Tuning a minibinder against methionyl-tRNA formyltransferase

The surface this binder covers on methionyl-tRNA formyltransferase is a helical patch of aromatic and aliphatic side chains, edged by arginines and flanked by loops of mixed polarity. The binder has 84 residues and meets it with four helices and their connecting loops. All the structures and binding effects here are computed, and nothing has been measured.

Target sequence: MTLRIVVVTQDDPFYVPHFFDKFFEAIPADVEIERVVLLEPFNESFPALVRRMYRLYGLTNFVRRGVSYVGRTVADAIGMGKYSVESVAANHNIPVTERESINTDAFVESITEVNVDVILSVSAPEIFDEAVLNAPVWGCLNVHTSELPKYRGMLPTFWALYHGENEVGVTVHTMVEDIDQGKIVRQRTFSIDGMALDEIIIQGKRTGGKLAADALKDISNGTEDLRLMEGESSYFSFPTAEHRRELQRQGGKLL

Starting binder: MTDKRLMRMFSIHSEEYGKLSEEEKKKHSEENAYDEEDLEEMKAFLERFIKENEGSKNPAILTLLAFFTYLANIFKKELEEQKQ

Modelled complex:
Amino acid sequence: MTLRIVVVTQDDPFYVPHFFDKFFEAIPADVEIERVVLLEPFNESFPALVRRMYRLYGLTNFVRRGVSYVGRTVADAIGMGKYSVESVAANHNIPVTERESINTDAFVESITEVNVDVILSVSAPEIFDEAVLNAPVWGCLNVHTSELPKYRGMLPTFWALYHGENEVGVTVHTMVEDIDQGKIVRQRTFSIDGMALDEIIIQGKRTGGKLAADALKDISNGTEDLRLMEGESSYFSFPTAEHRRELQRQGGKLL
Amino acid sequence: MTDKRLMRMFSIHSEEYGKLSEEEKKKHSEENAYDEEDLEEMKAFLERFIKENEGSKNPAILTLLAFFTYLANIFKKELEEQKQ
């Protein structure tokens, strides 16, 4: 049976395109991607975001990130790079649309009208309301870069590195209105020995892309095995500059 | 270049941030405010970068100049607001 999906995500020039590169490469023929929906970034003001990122990176890394951003934006604009979700999707002939919000009657109708089976959330910057969660025939999935239930919350790869983990997890899980009731569809880990945070996030996205494709293959075949999230749980908010300085004192690298 | 496009530079590092309440976002912003030394350090760098590349006709350098000039104005505004 052909499984019809919609992917809800955001765009950036560093990380999310790596998910889609591996995802489109691995997606089975019996999974049809109706479209990719790009949401706008957070409603955080740009000055507030810049402040937070400067505190995370420190001067040297903030400058390096800025130079890389400009370089990738230019390369993408002249067709020489794959530094956006739009560019990667275009190379695979996948339709892309933009929206300010998915929590609208129009979006829900677009899902139910064509009987979308799964909505896949990839770094989506908006909480799905009940109408969206219940709109697809099968349900909604999210990809989180941790071994859930460990490292819930923000920037889980930073926290795994900060706490001295030797591996980082990636989890594809169901989304339900009661966040604590989501179930694992697929989960795996990868070794992070000697890797900077930047490299870990990239590998997490690539692993997530393949893992999400595998999860969708299971669902299309009716062979998915949903697991409760068991074991020690933890939650972390966005790291402060002090957390970054401590990571660096331990020998960890951001870029 | 719009503010929303520039937010793509950092969007992935905040992948759960948009799901916070406005009160939680405010608390988070306050905890991550610049200190004075951070602002002066970045200001000095951006001023040096702009000066060292003044008059360049290289398109990549011109783009970087525009980008870092925009950021310098953000840091200047934030510094002024923090002093109030």

The first mutant combines E16S, M42R and F67Y. Binder Glu16, in a loop, rests on target Gly153 and Met154. Met42 in helix 3 lies against target Tyr54, Leu59 and Phe62, and Phe67 in helix 4 against target Gly66 and Tyr69. Relative to the start, the trio greatly weakens the predicted association. No reliable pose emerges. Pushing a charged arginine into a hydrophobic patch is a plausible cause, though the three effects cannot be separated.

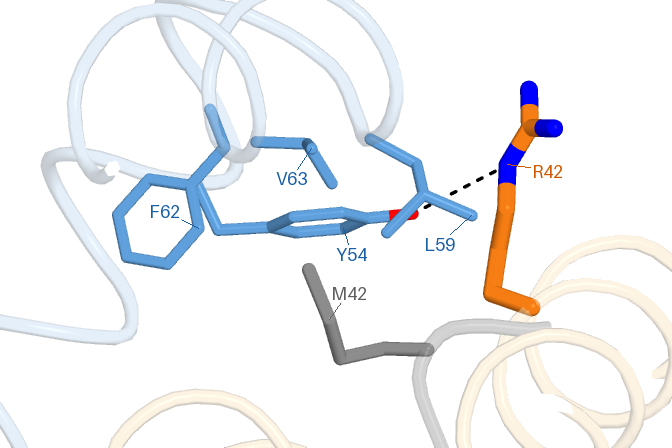
M42R beside target Tyr54, Leu59 and Phe62, with the old side chain in gray, the new one in orange and target residues in blue. Each close-up shows one of several predicted models, with close polar atoms joined by dashes; the text counts only contacts that most of the models share.

Next come H13K, S14W and N32W. Binder loop residue His13 touches target Met53 and Leu155 and hydrogen-bonds to Tyr57. Its neighbor Ser14 touches target Phe42, while Asn32 in helix 2 only grazes the target. With these mutations, the target is expected to find the binder a looser partner. The pose is uncertain, but burying a lysine or crowding in tryptophans could be responsible. The start remains the best design so far.

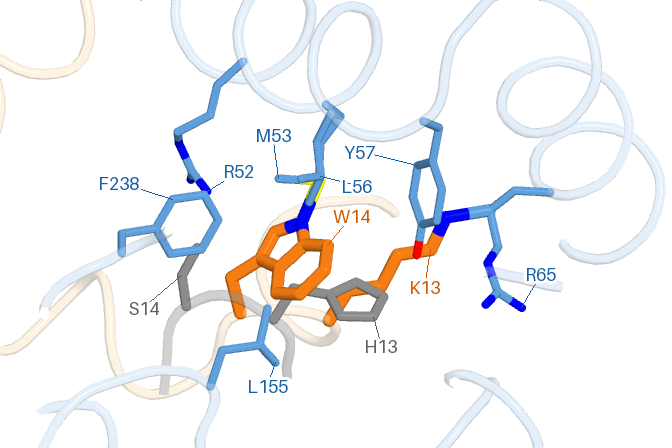
H13K and S14W near target Met53, Tyr57 and Leu155.

D3E lengthens an acidic residue in binder helix 1 that leans on target Phe46. The mutation is predicted to make the design bind better, and it is carried forward. Glu3 still touches Phe46. Elsewhere, binder Lys19 gains a hydrogen bond to the backbone of target Ala124, and binder Met7 leaves target Glu44. These small shifts do not clearly explain the gain.

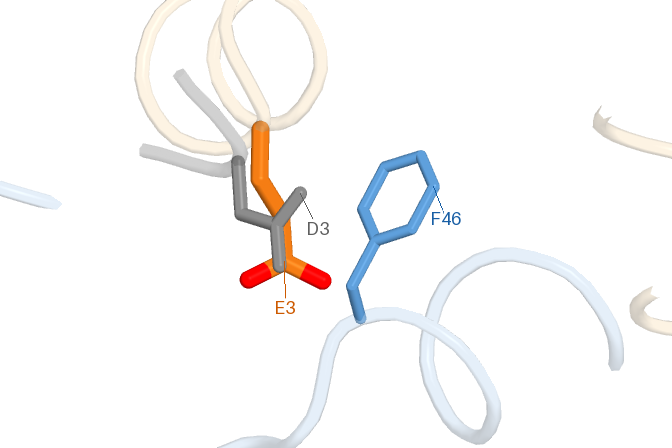
D3E next to target Phe46.

Y34F removes the hydroxyl from a binder loop tyrosine that lies against target Arg51 and Tyr54 and hydrogen-bonds to the Arg51 backbone. For this variant, the computed strength of binding persists, and Tyr34 stays. Phenylalanine keeps the packing without the hydrogen bond, which suggests the hydroxyl adds little.

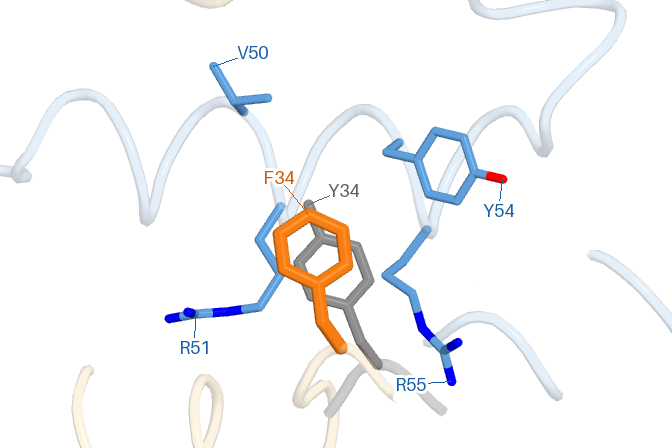
Y34F with target Arg51, Tyr54 and Arg55.

D38G strips the side chain from a helix 3 aspartate that touches target Tyr54 and forms a salt bridge with Arg55. Should the binder carry it, affinity is predicted to fall sharply, so Asp38 stays. The bridge disappears, and binder Ser29 and Tyr34 lose their hold on target Arg51. The aspartate probably anchors this region, and glycine may also loosen the helix.

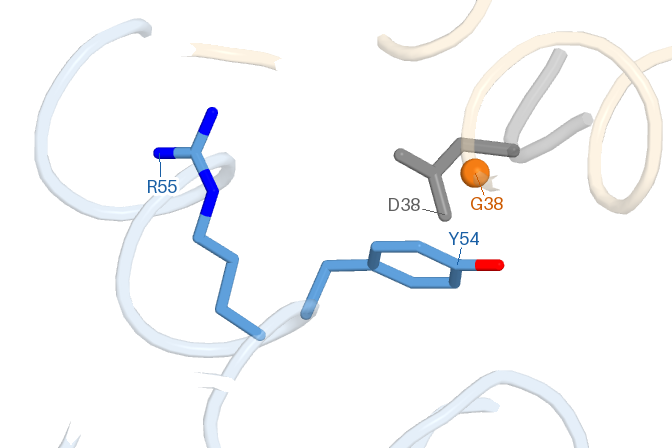
D38G facing target Tyr54 and Arg55.

H28N changes a helix 2 histidine that contacts target Arg52 and Phe238 and hydrogen-bonds to the latter's backbone. The modelled outcome for engagement of the target is essentially no change, and His28 remains. Asparagine hydrogen-bonds to target Ser237 instead, which may offset the lost ring contacts.

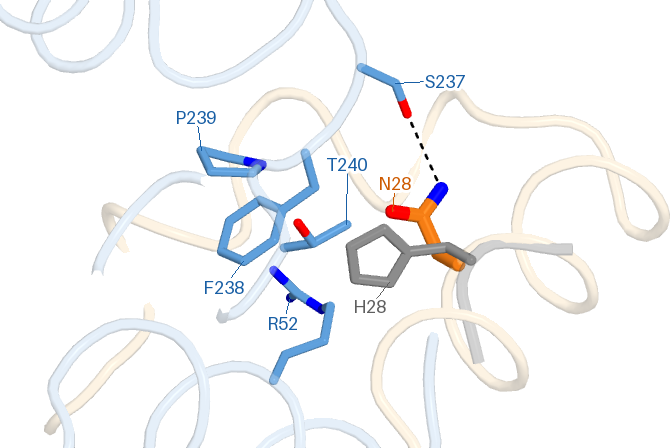
H28N near target Arg52, Ser237 and Phe238.

I12L moves the branch point of a binder loop residue nestled against target Tyr15, Val16 and Lys205. Relative to the best design so far, it leaves the predicted association about the same and is not adopted. Leucine still reaches Tyr15 and Lys205, so similar hydrophobic bulk seems sufficient.

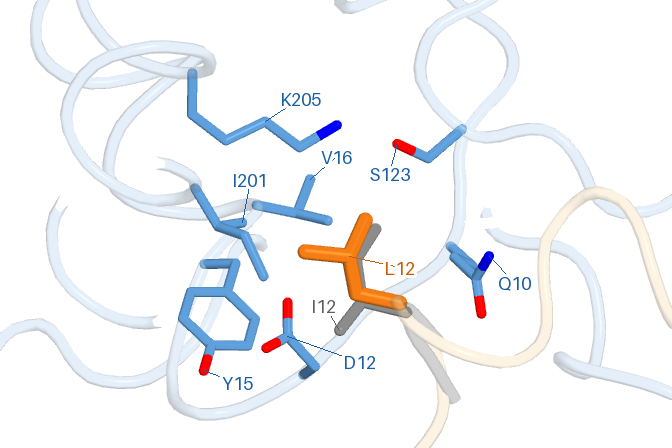
I12L among target Tyr15, Val16 and Lys205.

F75M puts a flexible side chain in place of a helix 4 ring that sits on target Val50 and Tyr54. With it, the target is expected to find the binder a tighter partner, and it is kept alongside D3E. Met75 touches only Tyr54, but binder His13 now packs against target Leu56 and Tyr57, and binder Tyr34 against target Arg55. Some helix 1 contacts lapse, including the bridge from Arg8 to target Asp11. Methionine may let the whole binder settle differently.

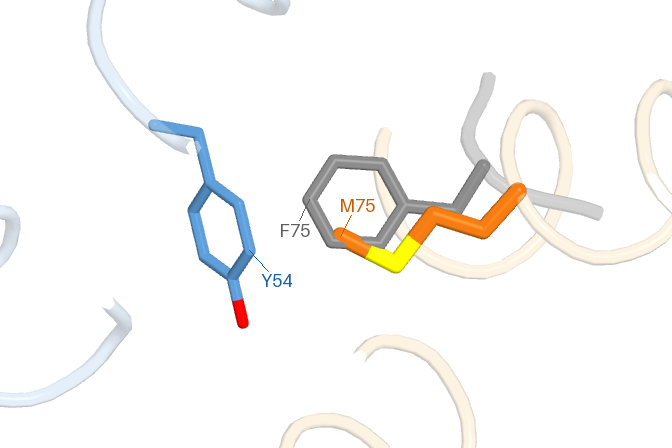
F75M at target Tyr54, with the old binder overlaid on the new pose.

Another mutant joins R8M, E16H and F45I. Binder Arg8 in helix 1 now pairs with target Glu98, binder Glu16 rests on target Gly153 and Met154, and Phe45 in helix 3 covers target Leu59 and Val63. The set is predicted to make the design bind worse and is dropped. Met8 touches target Asp11 but cannot form a salt bridge, His16 hydrogen-bonds to the Gly153 backbone, and Ile45 no longer reaches Val63. Lost charge pairing or thinner packing could each contribute.

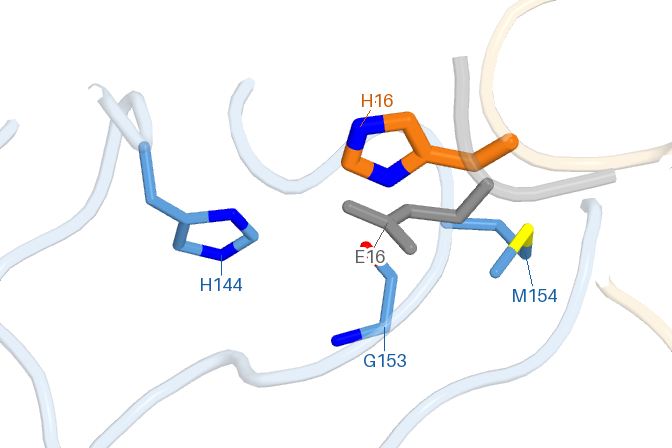
E16H beside target His144, Gly153 and Met154.

R8K alone keeps the positive charge on the binder residue paired with target Glu98. For this variant, computed binding stays about as strong, and Arg8 is retained. Lysine merely brushes target Pro13 and Tyr69, so that salt bridge looks dispensable, although new contacts elsewhere may compensate.

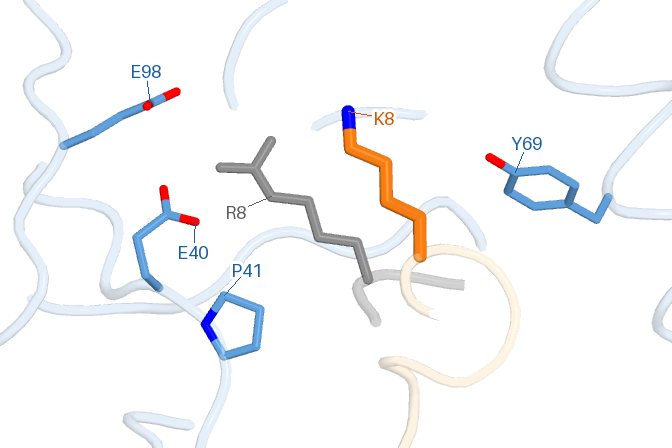
R8K with target Glu40, Tyr69 and Glu98.

E16D shortens the binder loop glutamate lying on target Gly153 and Met154. Should the binder carry it, predicted affinity holds steady, so Glu16 stays. Aspartate keeps the Met154 contact and hydrogen-bonds to the backbone of target Leu155, apparently an even trade.

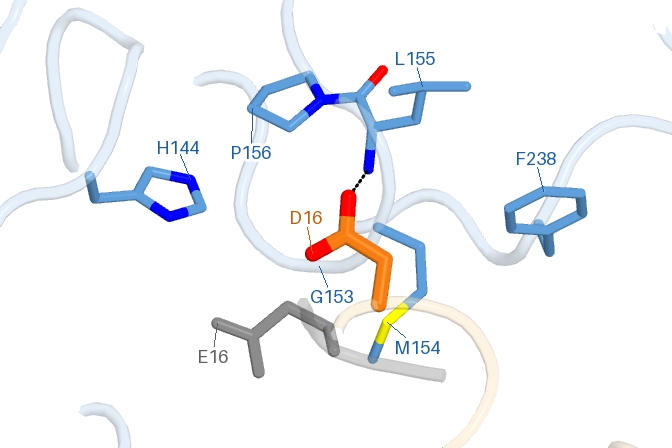
E16D alongside target Gly153, Met154 and Leu155.

F10M, S14T and L71V arrive together. Binder Phe10 in helix 1 sits among target Phe46, Leu49, Val50, Met53 and Phe62. Binder Ser14 touches target Phe42 and hydrogen-bonds to Arg52, and Leu71 in helix 4 meets target Val50 and Tyr54. The modelled outcome for engagement is an improvement, and all three are kept. Met10 lies against target Phe46 and Tyr69, Thr14 hydrogen-bonds to target Gln10, and Val71 contacts target Val50 and Phe62. Binder Leu64 and Tyr70 also gain packing, so helix 4 may seat better, but no single mutation can take the credit.

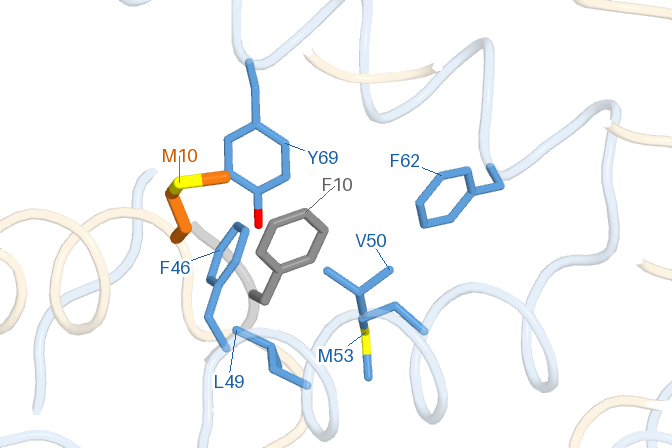
F10M amid target Phe46, Leu49, Met53 and Tyr69.

Y34D places a small acid at the binder loop position whose tyrosine now spans target Arg51, Tyr54 and Arg55. Relative to the best design so far, it greatly weakens the predicted association and is discarded. The complex cannot be placed with confidence. Since phenylalanine is tolerated here, the aromatic ring is probably what matters, and a negative charge near the arginines seems no substitute.

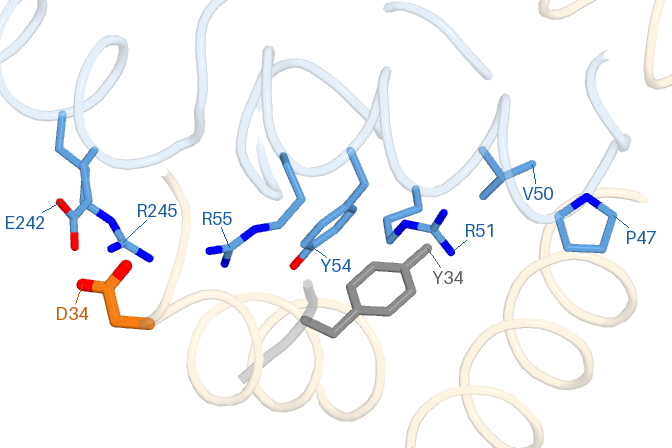
Y34D overlaid on the earlier design's pose, near target Arg51, Tyr54 and Arg55.

The next mutant carries R8K, M10F and T14S. Binder Arg8 currently bridges to target Glu40 and touches Pro41, Met10 meets target Phe46 and Tyr69, and Thr14 bonds to target Gln10. The target is expected to find this a largely unchanged partner, so it is not adopted. Lys8 makes little contact, Phe10 touches target Leu49, and Ser14 bonds to target Arg52. Restoring positions 10 and 14 at no apparent cost hints that Val71 matters, though it is not tested alone.

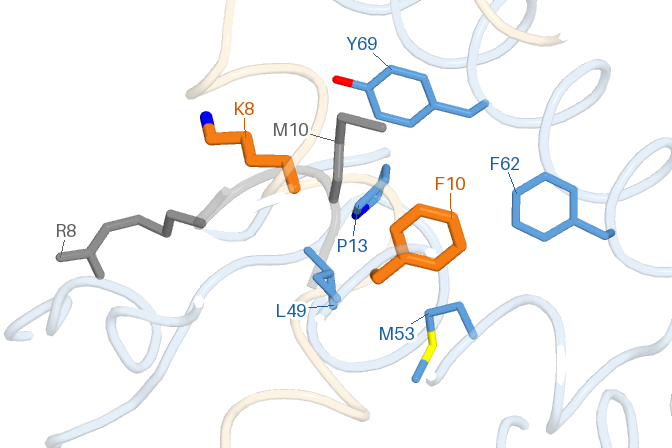
R8K and M10F near target Pro13, Leu49 and Tyr69, with the old binder overlaid on the new pose.

Now take R5E, M10F and D35E. Binder Arg5 in helix 1 has no lasting target contact, Met10 touches target Phe46 and Tyr69, and binder loop residue Asp35 pairs with target Arg55 and Arg245. The combination is predicted to make the design bind much as before, and it is not kept. Glu5 hydrogen-bonds through its backbone to target Tyr69, Phe10 nestles among target Leu49, Met53, Tyr57 and Phe62, and Glu35 retains the salt bridges. Preserving a hydrophobe at 10 and an acid at 35 likely explains the tolerance.

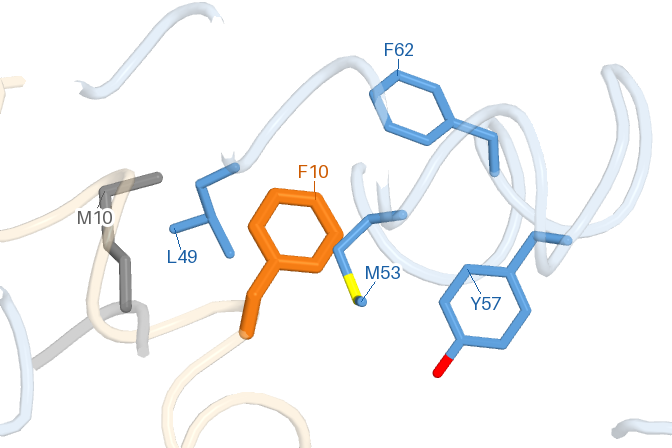
M10F among target Leu49, Met53, Tyr57 and Phe62, with the old binder overlaid on the new pose.

The best design overall carries D3E, F10M, S14T, L71V and F75M. It is predicted to bind far better than the start, with a confidently modelled interface.

Its sequence: MTEKRLMRMMSIHTEEYGKLSEEEKKKHSEENAYDEEDLEEMKAFLERFIKENEGSKNPAILTLLAFFTYVANIMKKELEEQKQ

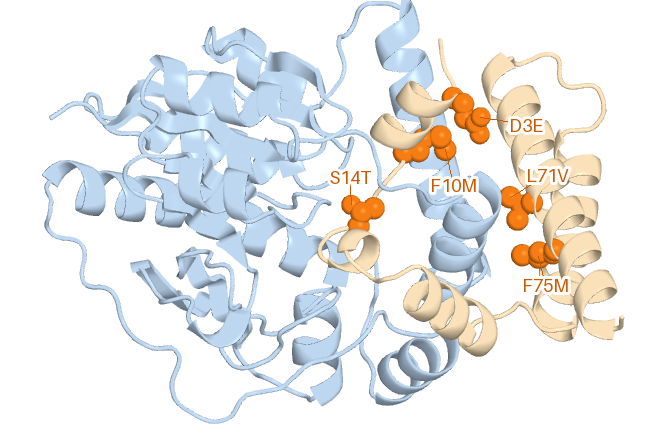
The whole final complex, with the target in pale blue, the binder in pale orange and the side chains that differ from the start as orange spheres.

For this target, the predictions most clearly favor an aromatic ring at binder position 34 and an aspartate at 38, facing target Arg51, Tyr54 and Arg55. An acid at 35 adds charge pairing in the models. Over the hydrophobic patch, they favor nonpolar binder residues at 10, 42, 45, 71 and 75, and bigger is not always better: methionine beats phenylalanine at 75, and valine serves at 71. Glutamate is preferred to aspartate at 3, while positions 8, 12, 16 and 28 accept conservative swaps. The predictions argue against aspartate at 34 and glycine at 38. With less certainty, because these appear only in combinations, they also discourage positive charge at 13 or 42, tryptophan at 14 or 32, and a smaller side chain at 45.